# Reading a Two-Helix Interface on a DNA-Repair Protein

The site poses a mixed chemical problem. Acidic side chains line much of it and favor positive partners, yet among them lie a phenylalanine and two leucines, which favor greasy ones. A binder has to satisfy both within a small area, and a side chain that suits one neighbor may fail the next.

The target is a methylated-DNA–[protein]-cysteine S-methyltransferase from Vagococcus, a member of a family that repairs alkylated DNA. Structures and outcomes here are computed, not measured: they are in silico predictions of binding, read from a model's score for the interface.

Target sequence: MYAEHLDVWGEFFLLVVDEIGVVFLGEEHRFENYRLSKSLKQPSWDEPEKIQFYKKSVYEYLEGVSKSIDLPISSVGKGTDFQEKVWQGLLAIPYSKTISYGELAESIGCPSSVRAVATAVGKNPLLLIRPCHRVIRSSGELGEYAGGCELKKRLLELEKI

Starting binder, 77 residues: MSRKERYRVMSEIFREFAAEVEPENFEEVWKAVKEAAKHPEIKAFFDRPELSEEEKKELRRKMRKRVRKLLKERGVL

A model of the two together, with the target as the first chain:
């Protein structure tokens, strides 16, 4: 696995990739929890040619050049069947659109599981790539975000929401 | 010192203290690292264009000292 730090508007993100695709994108301390839970080794650093393609795609989204981050996703980070169902539902949310946690639950055939859906959204290991920032409460409140509420606001502003 | 170099120092310090605590405290460790990085003594190192090897060791020593103090004050250590 290969890693590089990204500057996301003054916040430190960690991008981790393997030979298949993206393993993790998010905050450092969340990766350390994730790595231990999956029994993964520490990634290698200082190999920019191994990660440059992925880094460029993430920055193009953050700069407003691209509306999506179309990158392969590694199988090493596969969640439970329920988590994977929720995370696939996130990928279907269009740029500049939001849905509620309840609407997400309905869209994946689990309308009675809104709390469990919200928990799975919060455990998304691929921030930005799986657009969990596009899920808000039915009240219009932003809700929790793994990268912090301020970052969620900035992402919605980038997308002109 | 570049932003990439700053992130690496912060990441190294985070991993050292993360090894001393339970995973539920990793967020508090990371908060302490970010706070220590903003302290004037530490920021003075980060703001220099280059550091000697001795200055790099001193930066890490000062960061570790500050992070440990914060974590002890907050009951994490």
């Amino acid at each position: 696995m290969y890693a590089e730090h990204l500057d996301v508007w003054g916040e430190f993100f960690l991008l981790v990739v393997d030979e298949i695709g993206v393993v993790f994108l998010g905050e450092e301390h969340r990766f350390e929890n994730y790595r231990l839970s999956k029994s993964l080794k520490q990634p290698s650093w200082d190999e920019p040619e191994k990660i440059q393609f992925y880094k460029k795609s993430v920055y193009e989204y953050l700069e407003g050049v691209s509306k999506s981050i179309d990158l392969p996703i590694s199988s090493v980070g596969k969640g439970t069947d329920f988590q994977e169902k929720v995370w696939q539902g996130l990928l279907a949310i269009p740029y500049s659109k939001t849905i509620s946690y309840g609407e997400l639950a309905e869209s994946i055939g689990c309308p009675s599981s809104v709390r469990a859906v919200a928990t799975a959204v919060g455990k998304n290991p691929l921030l930005l790539i799986r657009p969990c920032h596009r899920v808000i409460r039915s009240s219009g409140e932003l809700g929790e975000y793994a990268g912090g509420c301020e970052l969620k606001k900035r992402l919605l502003e980038l997308e002109k929401i | 010192m570049s932003r990439k170099e700053r992130y690496r120092v912060m990441s190294e310090i985070f991993r050292e203290f993360a090894a001393e605590v339970e995973p539920e405290n990793f967020e508090e460790v990371w908060k302490a690292v970010k706070e220590a990085a903003k302290h004037p003594e530490i920021k003075a190192f980060f703001d220099r264009p280059e550091l000697s090897e001795e200055e790099k060791k001193e930066l890490r020593r000062k960061m570790r000292k500050r992070v440990r103090k914060l974590l002890k004050e907050r009951g994490v250590l």

The target offers strand residues Glu4 to Asp7, Glu11 and Phe12, helix residues Glu28, His29, Glu32, Asn33 and Leu36, and nearby loops. The binder meets them with helix 1 and helix 2. Every round makes two replacements in the parent sequence, the best design so far, so an outcome belongs to the pair unless other rounds help separate them.

## Helix 1 and helix 2 across the strand and helix

Round 1 makes Arg3→Ile and Arg8→Tyr, both on helix 1. In the parent sequence, here the starting design, Arg3 forms a salt bridge with the target's Asp7, and Arg8 forms one with its Asp46. The pair scores below the parent, which stays in place. The model does not settle on a clear placement, so the new contacts cannot be read. Both replacements give up a positive charge facing an acid, a likely cost.

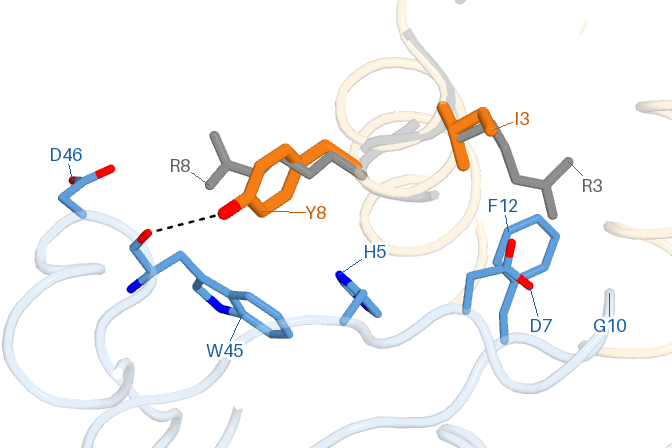
Close-up of Arg3→Ile and Arg8→Tyr, with old side chains in gray, new ones in orange and target residues, including Asp7 and Asp46, in blue. The close-ups each come from a single predicted structure, whose polar contacts are dashed; a bond that most other predictions lack is treated as absent in the text.

Round 2 turns to Phe14→Leu on helix 1 and Phe26→Glu on helix 2. Phe14 packs against the target's Glu28, His29 and Glu32; Phe26 packs against Glu32, Asn33 and Leu36. This version also ranks lower than the parent sequence, which is kept, and its interface is not modelled with confidence. Glu26 would bring negative charge close to the target's Glu32, which probably hurts, though Leu14 may contribute.

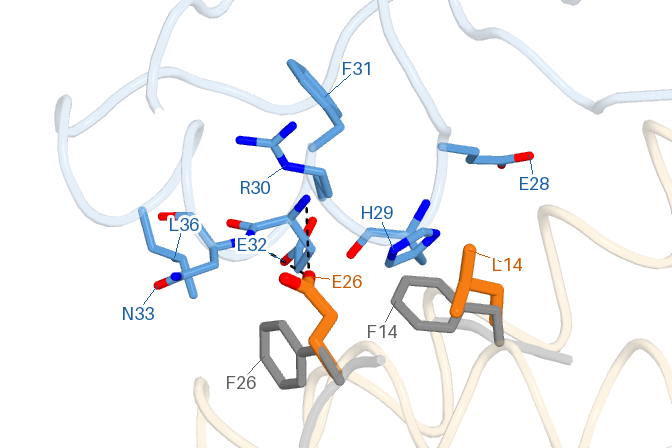
Close-up of Phe14→Leu and Phe26→Glu beside the target's Glu28, His29, Glu32, Asn33 and Leu36.

Round 3 combines Tyr7→Leu and Phe14→Gln, both on helix 1. Tyr7 lies against the target's His5, Asp7 and Phe12, while Phe14 covers Glu28, His29 and Glu32. The score falls below the parent's, and the parent carries on. No dependable new contacts emerge. Two aromatic rings are lost at once, which may explain the drop without showing which matters more.

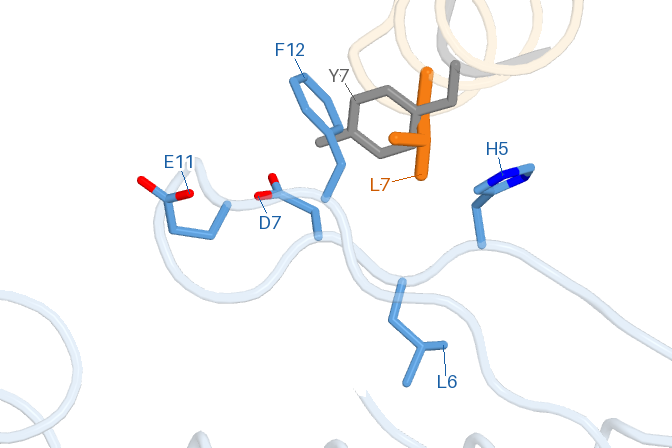
Close-up of Tyr7→Leu near the target's His5, Asp7 and Phe12.

Round 4 pairs Tyr7→Leu with Arg8→Lys. The old Tyr7 packs on the target's His5, Asp7 and Phe12, and its neighbor Arg8 bridges to Asp46. Again the result sits below the parent sequence, which remains the reference. The predicted placement is too uncertain to show what Leu7 and Lys8 touch. Lysine keeps the positive charge, so loss of charge cannot be the explanation here; loss of the ring at position 7 is one possibility.

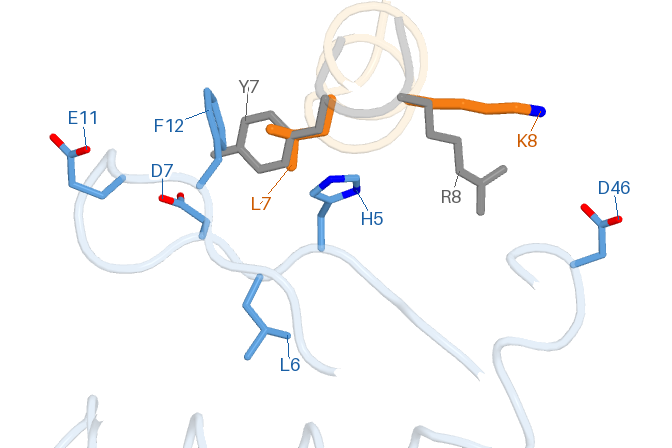
Close-up of Tyr7→Leu and Arg8→Lys, with the target's His5, Asp7, Phe12 and Asp46 drawn.

Round 5 tries Phe14→Gln on helix 1 with Glu27→Gln on helix 2. Phe14 packs against the target's Glu28, His29 and Glu32, and Glu27 rests on His29. The parent sequence outscores this pair and is retained. Where the new glutamines would sit is unclear. Gln14 swaps a large greasy surface for a polar one, a plausible loss, while Gln27 removes a negative charge near a histidine.

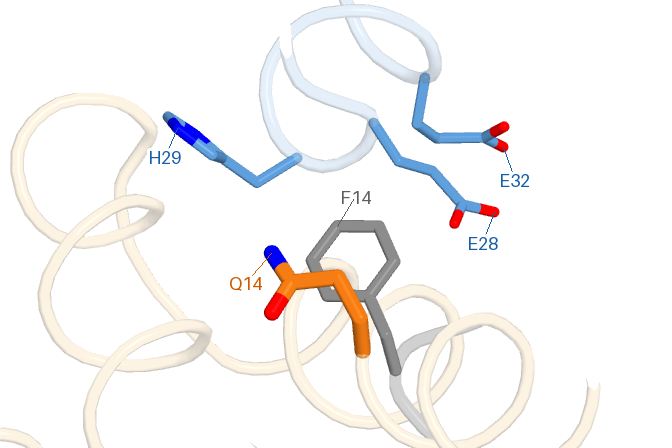
Close-up of Phe14→Gln beside the target's Glu28, His29 and Glu32.

## The start of helix 2

Round 6 introduces Pro23→Val and Glu27→Pro. Pro23 makes a hydrogen bond through its own backbone to the target's Asn33, and Glu27 packs on His29. The change scores below the parent, so neither replacement is carried forward. The model offers no reliable view of the new contacts. Proline within a helix tends to disturb it, so Pro27 is a reasonable suspect, but Val23 is not cleared.

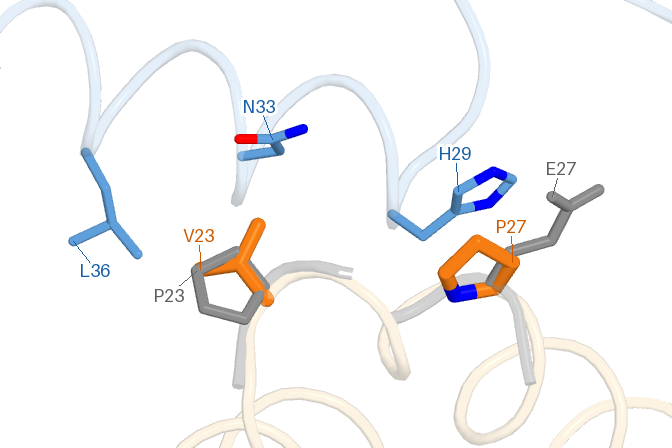
Close-up of Pro23→Val and Glu27→Pro near the target's His29, Asn33 and Leu36.

## Aromatic and charged positions together

Round 7 places smaller, branched side chains on helix 1: Tyr7→Ile and Phe14→Val. The residues they replace pack on His5, Asp7 and Phe12 of the target, and on its Glu28, His29 and Glu32, respectively. The outcome is a score below the parent sequence, which holds its place. The new packing remains unresolved. Both side chains stay greasy but lose their rings and much of their size, so greasiness alone appears not to be enough.

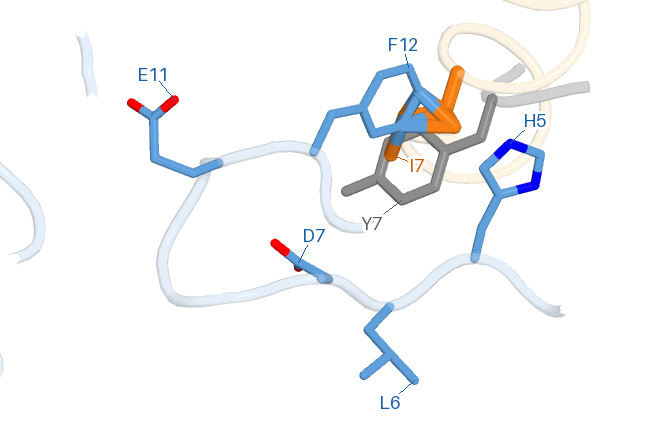
Close-up of Tyr7→Ile near the target's His5, Asp7 and Phe12.

Round 8 joins Arg3→Ile to Tyr7→Leu. Both old residues meet the target's Asp7: Arg3 through a salt bridge, Tyr7 through packing that also takes in His5 and Phe12. Compared with the parent sequence, the pair scores lower and is dropped. Its contacts cannot be assigned with any confidence. An acid left without its positive partner is a likely part of the cost, alongside the missing ring.

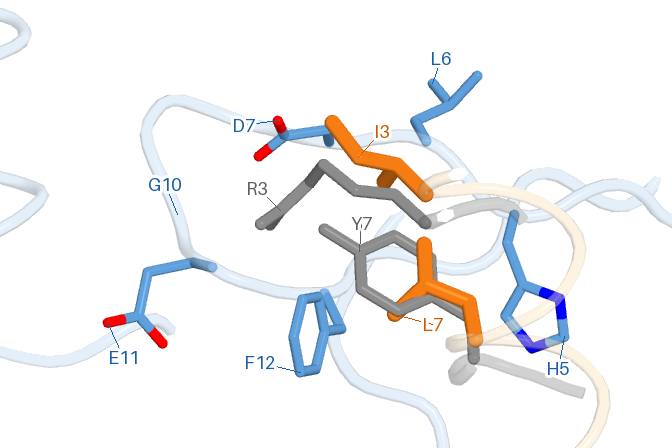
Close-up of Arg3→Ile and Tyr7→Leu around the target's His5, Asp7 and Phe12.

Round 9 makes Phe26→Leu on helix 2 and His39→Asn in a loop. Phe26 packs on the target's Glu32, Asn33 and Leu36, whereas His39 has no steady contact with the target. The parent sequence still scores higher and stays. No trustworthy contacts are predicted for either new residue. Leucine is greasy but smaller than phenylalanine and has no ring, which may leave this patch less well covered.

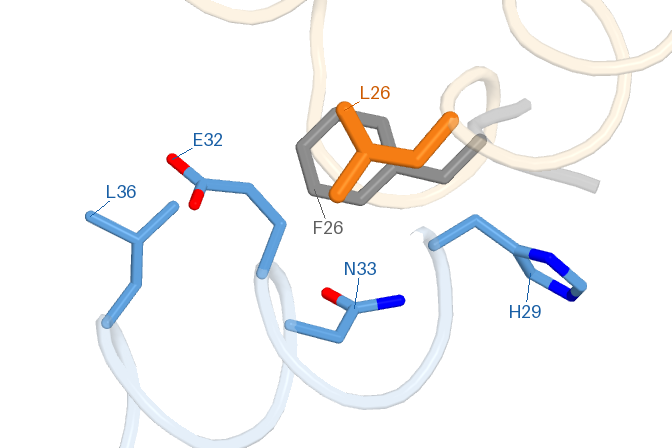
Close-up of Phe26→Leu beside the target's Glu32, Asn33 and Leu36.

Round 10 tests Tyr7→His and Arg8→Asn on helix 1. Tyr7 packs on the target's His5, Asp7 and Phe12; Arg8 is salt-bridged to Asp46. This pair too scores below the parent sequence, which is unchanged. What the new side chains touch is left open. Histidine keeps an aromatic ring but is more polar, and asparagine has no charge to offer Asp46, so either could account for the loss.

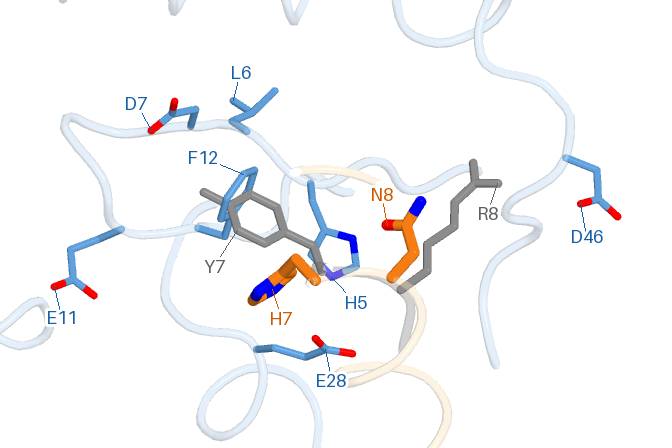
Close-up of Tyr7→His and Arg8→Asn with the target's His5, Asp7, Phe12 and Asp46.

## The center of helix 2 and the outer surface

Round 11 changes Trp30→Tyr on helix 2 and Glu50→Lys in a loop. Trp30 packs on the target's Phe12, Glu28 and His29, while Glu50 has no steady contact. The new design scores far above the parent and becomes the parent sequence, carrying both replacements. Tyr30's side chain hydrogen-bonds to the backbone of Phe12, and the residue packs on Phe12, Glu27 and His29. The binder's unchanged Lys34 now packs on Phe12 too. Lys50 still has no steady contact, so the gain more likely comes from Tyr30, whose hydroxyl pairs polarity with an aromatic ring.

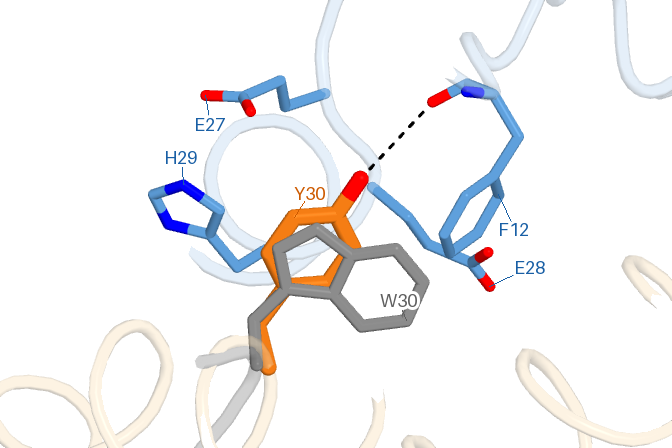
Close-up of Trp30→Tyr beside the target's Phe12, Glu27, Glu28 and His29.

Round 12 alters Ala44→Lys on helix 3 and Lys50→Glu in the loop, the latter restoring the starting residue. Neither position has a steady contact with the target beforehand. The score is about level with the parent's, and the parent is kept. Both new residues also lack steady contacts. That fits two surface positions with little direct part in the interface, although small opposing effects could cancel.

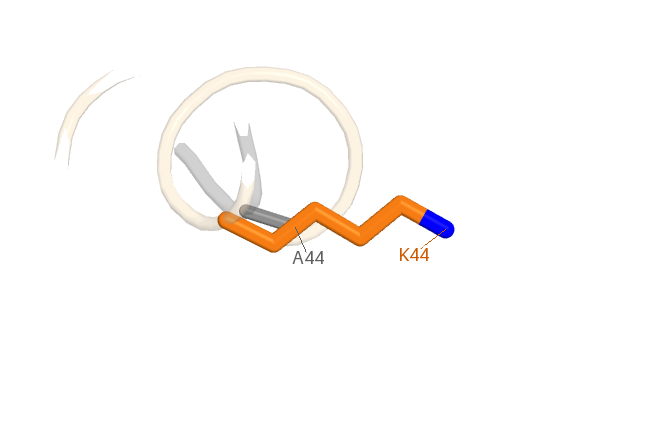
Close-up of Ala44→Lys, where no target residue is close enough to be drawn.

Round 13 returns to helix 2 with Phe26→Tyr and Glu27→Leu. Phe26 covers the target's Glu32, Asn33 and Leu36, and Glu27 packs on His29. The result falls far below the parent sequence, which stands. Tyr26 still packs on Glu32 and Asn33 but no longer on Leu36; Leu27 keeps its contact with His29. The more polar tyrosine may suit the greasy Leu36 less well, but the loss of Glu27's charge could matter as well.

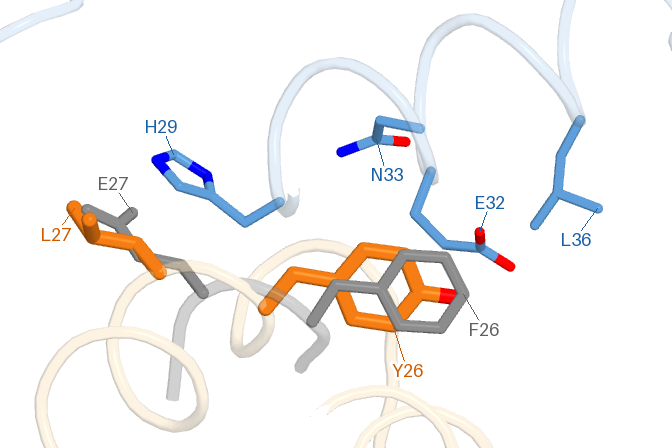
Close-up of Phe26→Tyr and Glu27→Leu near the target's His29, Glu32, Asn33 and Leu36.

## Helix 1 against the strand

Round 14 makes Arg6→Gln and Tyr7→Phe. Arg6 has no steady target contact; Tyr7 now hydrogen-bonds to the target's Asp7 as well as packing on His5, Asp7 and Phe12. The pair scores above the parent, and both replacements enter the new parent sequence. Gln6 still makes no steady contact. Phe7 lacks the hydrogen bond but packs on Leu6 in addition to His5, Asp7 and Phe12. A less polar ring probably suits Leu6 and Phe12, though a contribution from Gln6 is not excluded.

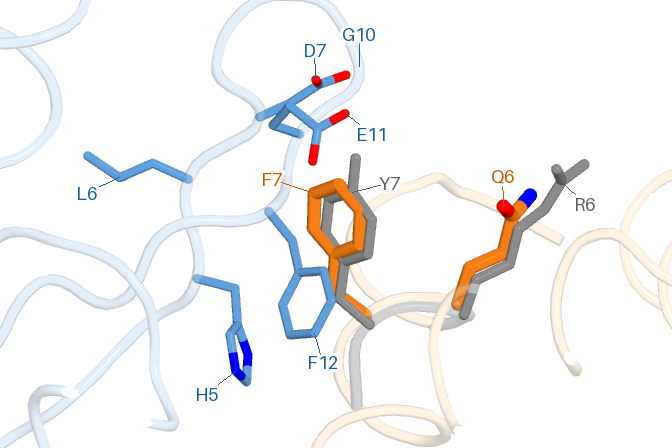
Close-up of Arg6→Gln and Tyr7→Phe around the target's His5, Leu6, Asp7 and Phe12.

Round 15 applies Arg3→Lys and Phe7→Ile. Arg3 holds a salt bridge with the target's Asp7, and its side chain hydrogen-bonds to the backbone of Gly10; Phe7 packs on His5, Leu6, Asp7 and Phe12. The score drops far below that of the parent, which is retained. Lys3 packs on Asp7 without the former salt bridge or hydrogen bond, and Ile7 loses Leu6 while keeping its other contacts. Either the weaker polar contacts or the missing ring could be responsible.

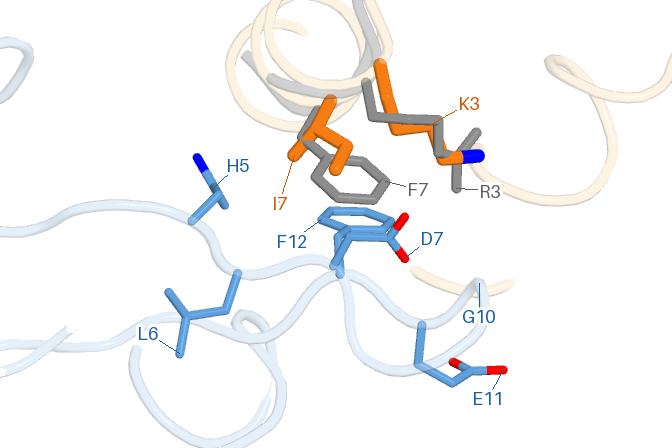
Close-up of Arg3→Lys and Phe7→Ile near the target's His5, Leu6, Asp7, Gly10 and Phe12.

Round 16 puts in Phe7→Tyr and Met10→Pro, both on helix 1. Phe7 spans the target's His5, Leu6, Asp7 and Phe12, and Met10 also packs on Phe12. This design ranks far below the parent sequence, so the parent is unchanged. The placement is too uncertain to list new contacts. Proline is a poor fit for the middle of a helix, a likely contributor, while Tyr7 brings back a polar group.

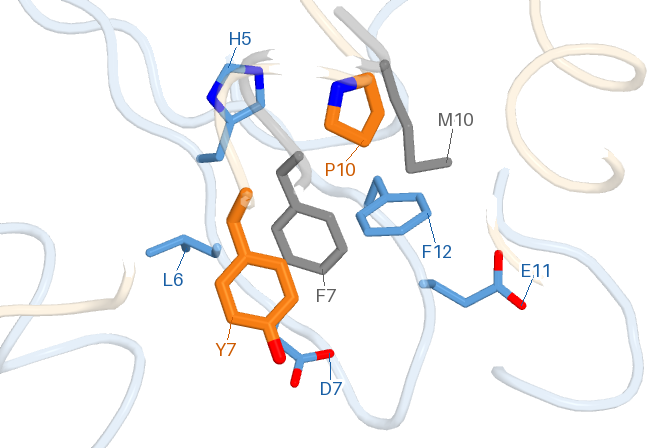
Close-up of Phe7→Tyr and Met10→Pro with the target's His5, Leu6, Asp7 and Phe12.

## Both helices around Phe12

Round 17 combines Phe7→Tyr with Tyr30→Trp. Phe7 packs on the target's His5, Leu6, Asp7 and Phe12; Tyr30 hydrogen-bonds to the backbone of Phe12 and packs on Phe12, Glu27 and His29. The parent sequence scores far above this pair and remains. Tyr7 now packs only on His5 and Phe12, and Trp30 on Glu28 and His29. Arg3 gains packing on Phe12, but Lys34 loses that contact and its salt bridge with Glu11. Fewer polar and greasy contacts together fit the large drop, with no way to divide it.

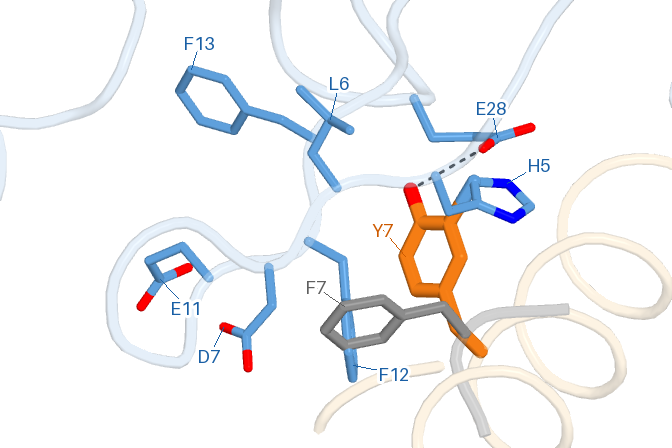
Close-up of Phe7→Tyr near the target's His5, Leu6, Asp7 and Phe12.

Round 18 tries Arg15→Ile on helix 1 and Lys34→Tyr on helix 2. Arg15 bridges to the target's Glu28 and packs on Trp45; Lys34 bridges to Glu11 and packs on Phe12. The outcome is far below the parent sequence, which is kept. Ile15 makes only slight contact with Glu28, Glu32 and Gln42. Tyr34 packs on Phe12 and hydrogen-bonds to its backbone, yet has no charge for Glu11. Losing two positive charges opposite acids is the likeliest common cause.

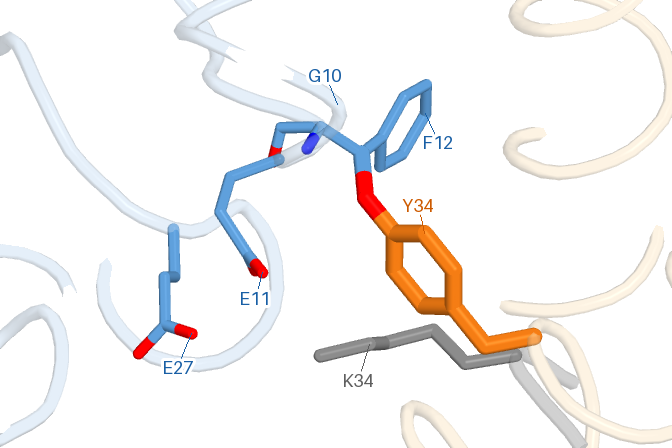
Close-up of Lys34→Tyr beside the target's Glu11 and Phe12.

## The assembled interface

The best design overall is the parent sequence set in round 14. It differs from the start by Arg6→Gln, Tyr7→Phe, Trp30→Tyr and Glu50→Lys, and scores far above it, with a confidently modelled interface.

Final binder: MSRKEQFRVMSEIFREFAAEVEPENFEEVYKAVKEAAKHPEIKAFFDRPKLSEEEKKELRRKMRKRVRKLLKERGVL

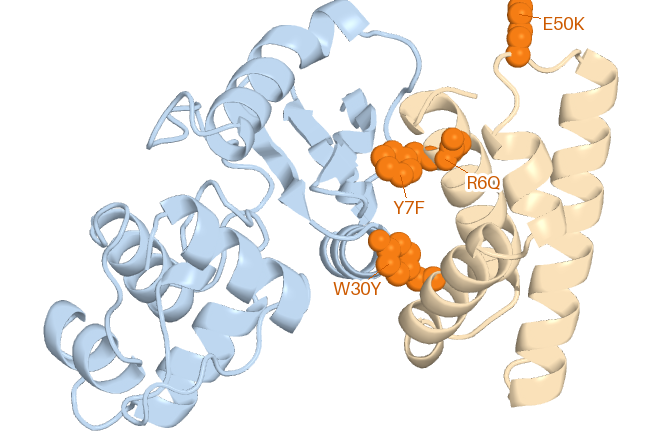
The whole final complex, with the target in pale blue, the binder in pale orange and the side chains that differ from the start as orange spheres.

## What this target wants from a binder

The predictions favor aromatic side chains where the helices meet greasy patches. Position 7 does best with phenylalanine: tyrosine, leucine, isoleucine and histidine all appear in lower-scoring designs, always with a second change. Phenylalanine is also favored at 14 and 26, where none of the substitutes tried, greasy or polar, comes out ahead. At position 30, tyrosine is favored over tryptophan, plausibly because it can both pack and hydrogen-bond near the target's Phe12.

Around these rings, the predictions favor positive charge facing acids: arginine at 3, 8 and 15 toward the target's Asp7, Asp46 and Glu28, and lysine at 34 toward Glu11. Lysine in place of arginine at 3 or 8 appears only in losing pairs, so charge alone may not suffice, but its own effect is not isolated. Glutamate at 27, beside the target's His29, is likewise better kept than changed to glutamine, leucine or proline in the pairs tried.

What to avoid, on this evidence, is uncharged side chains at the salt-bridging positions, negative charge at 26, and proline at 10 or 27 within the helices. Positions 44 and 50 seem more tolerant, since they have no steady contact and changing them together leaves the score about level. Because every round changes two residues, these remain preferences to test one at a time, and only experiment can show whether any of these designs binds.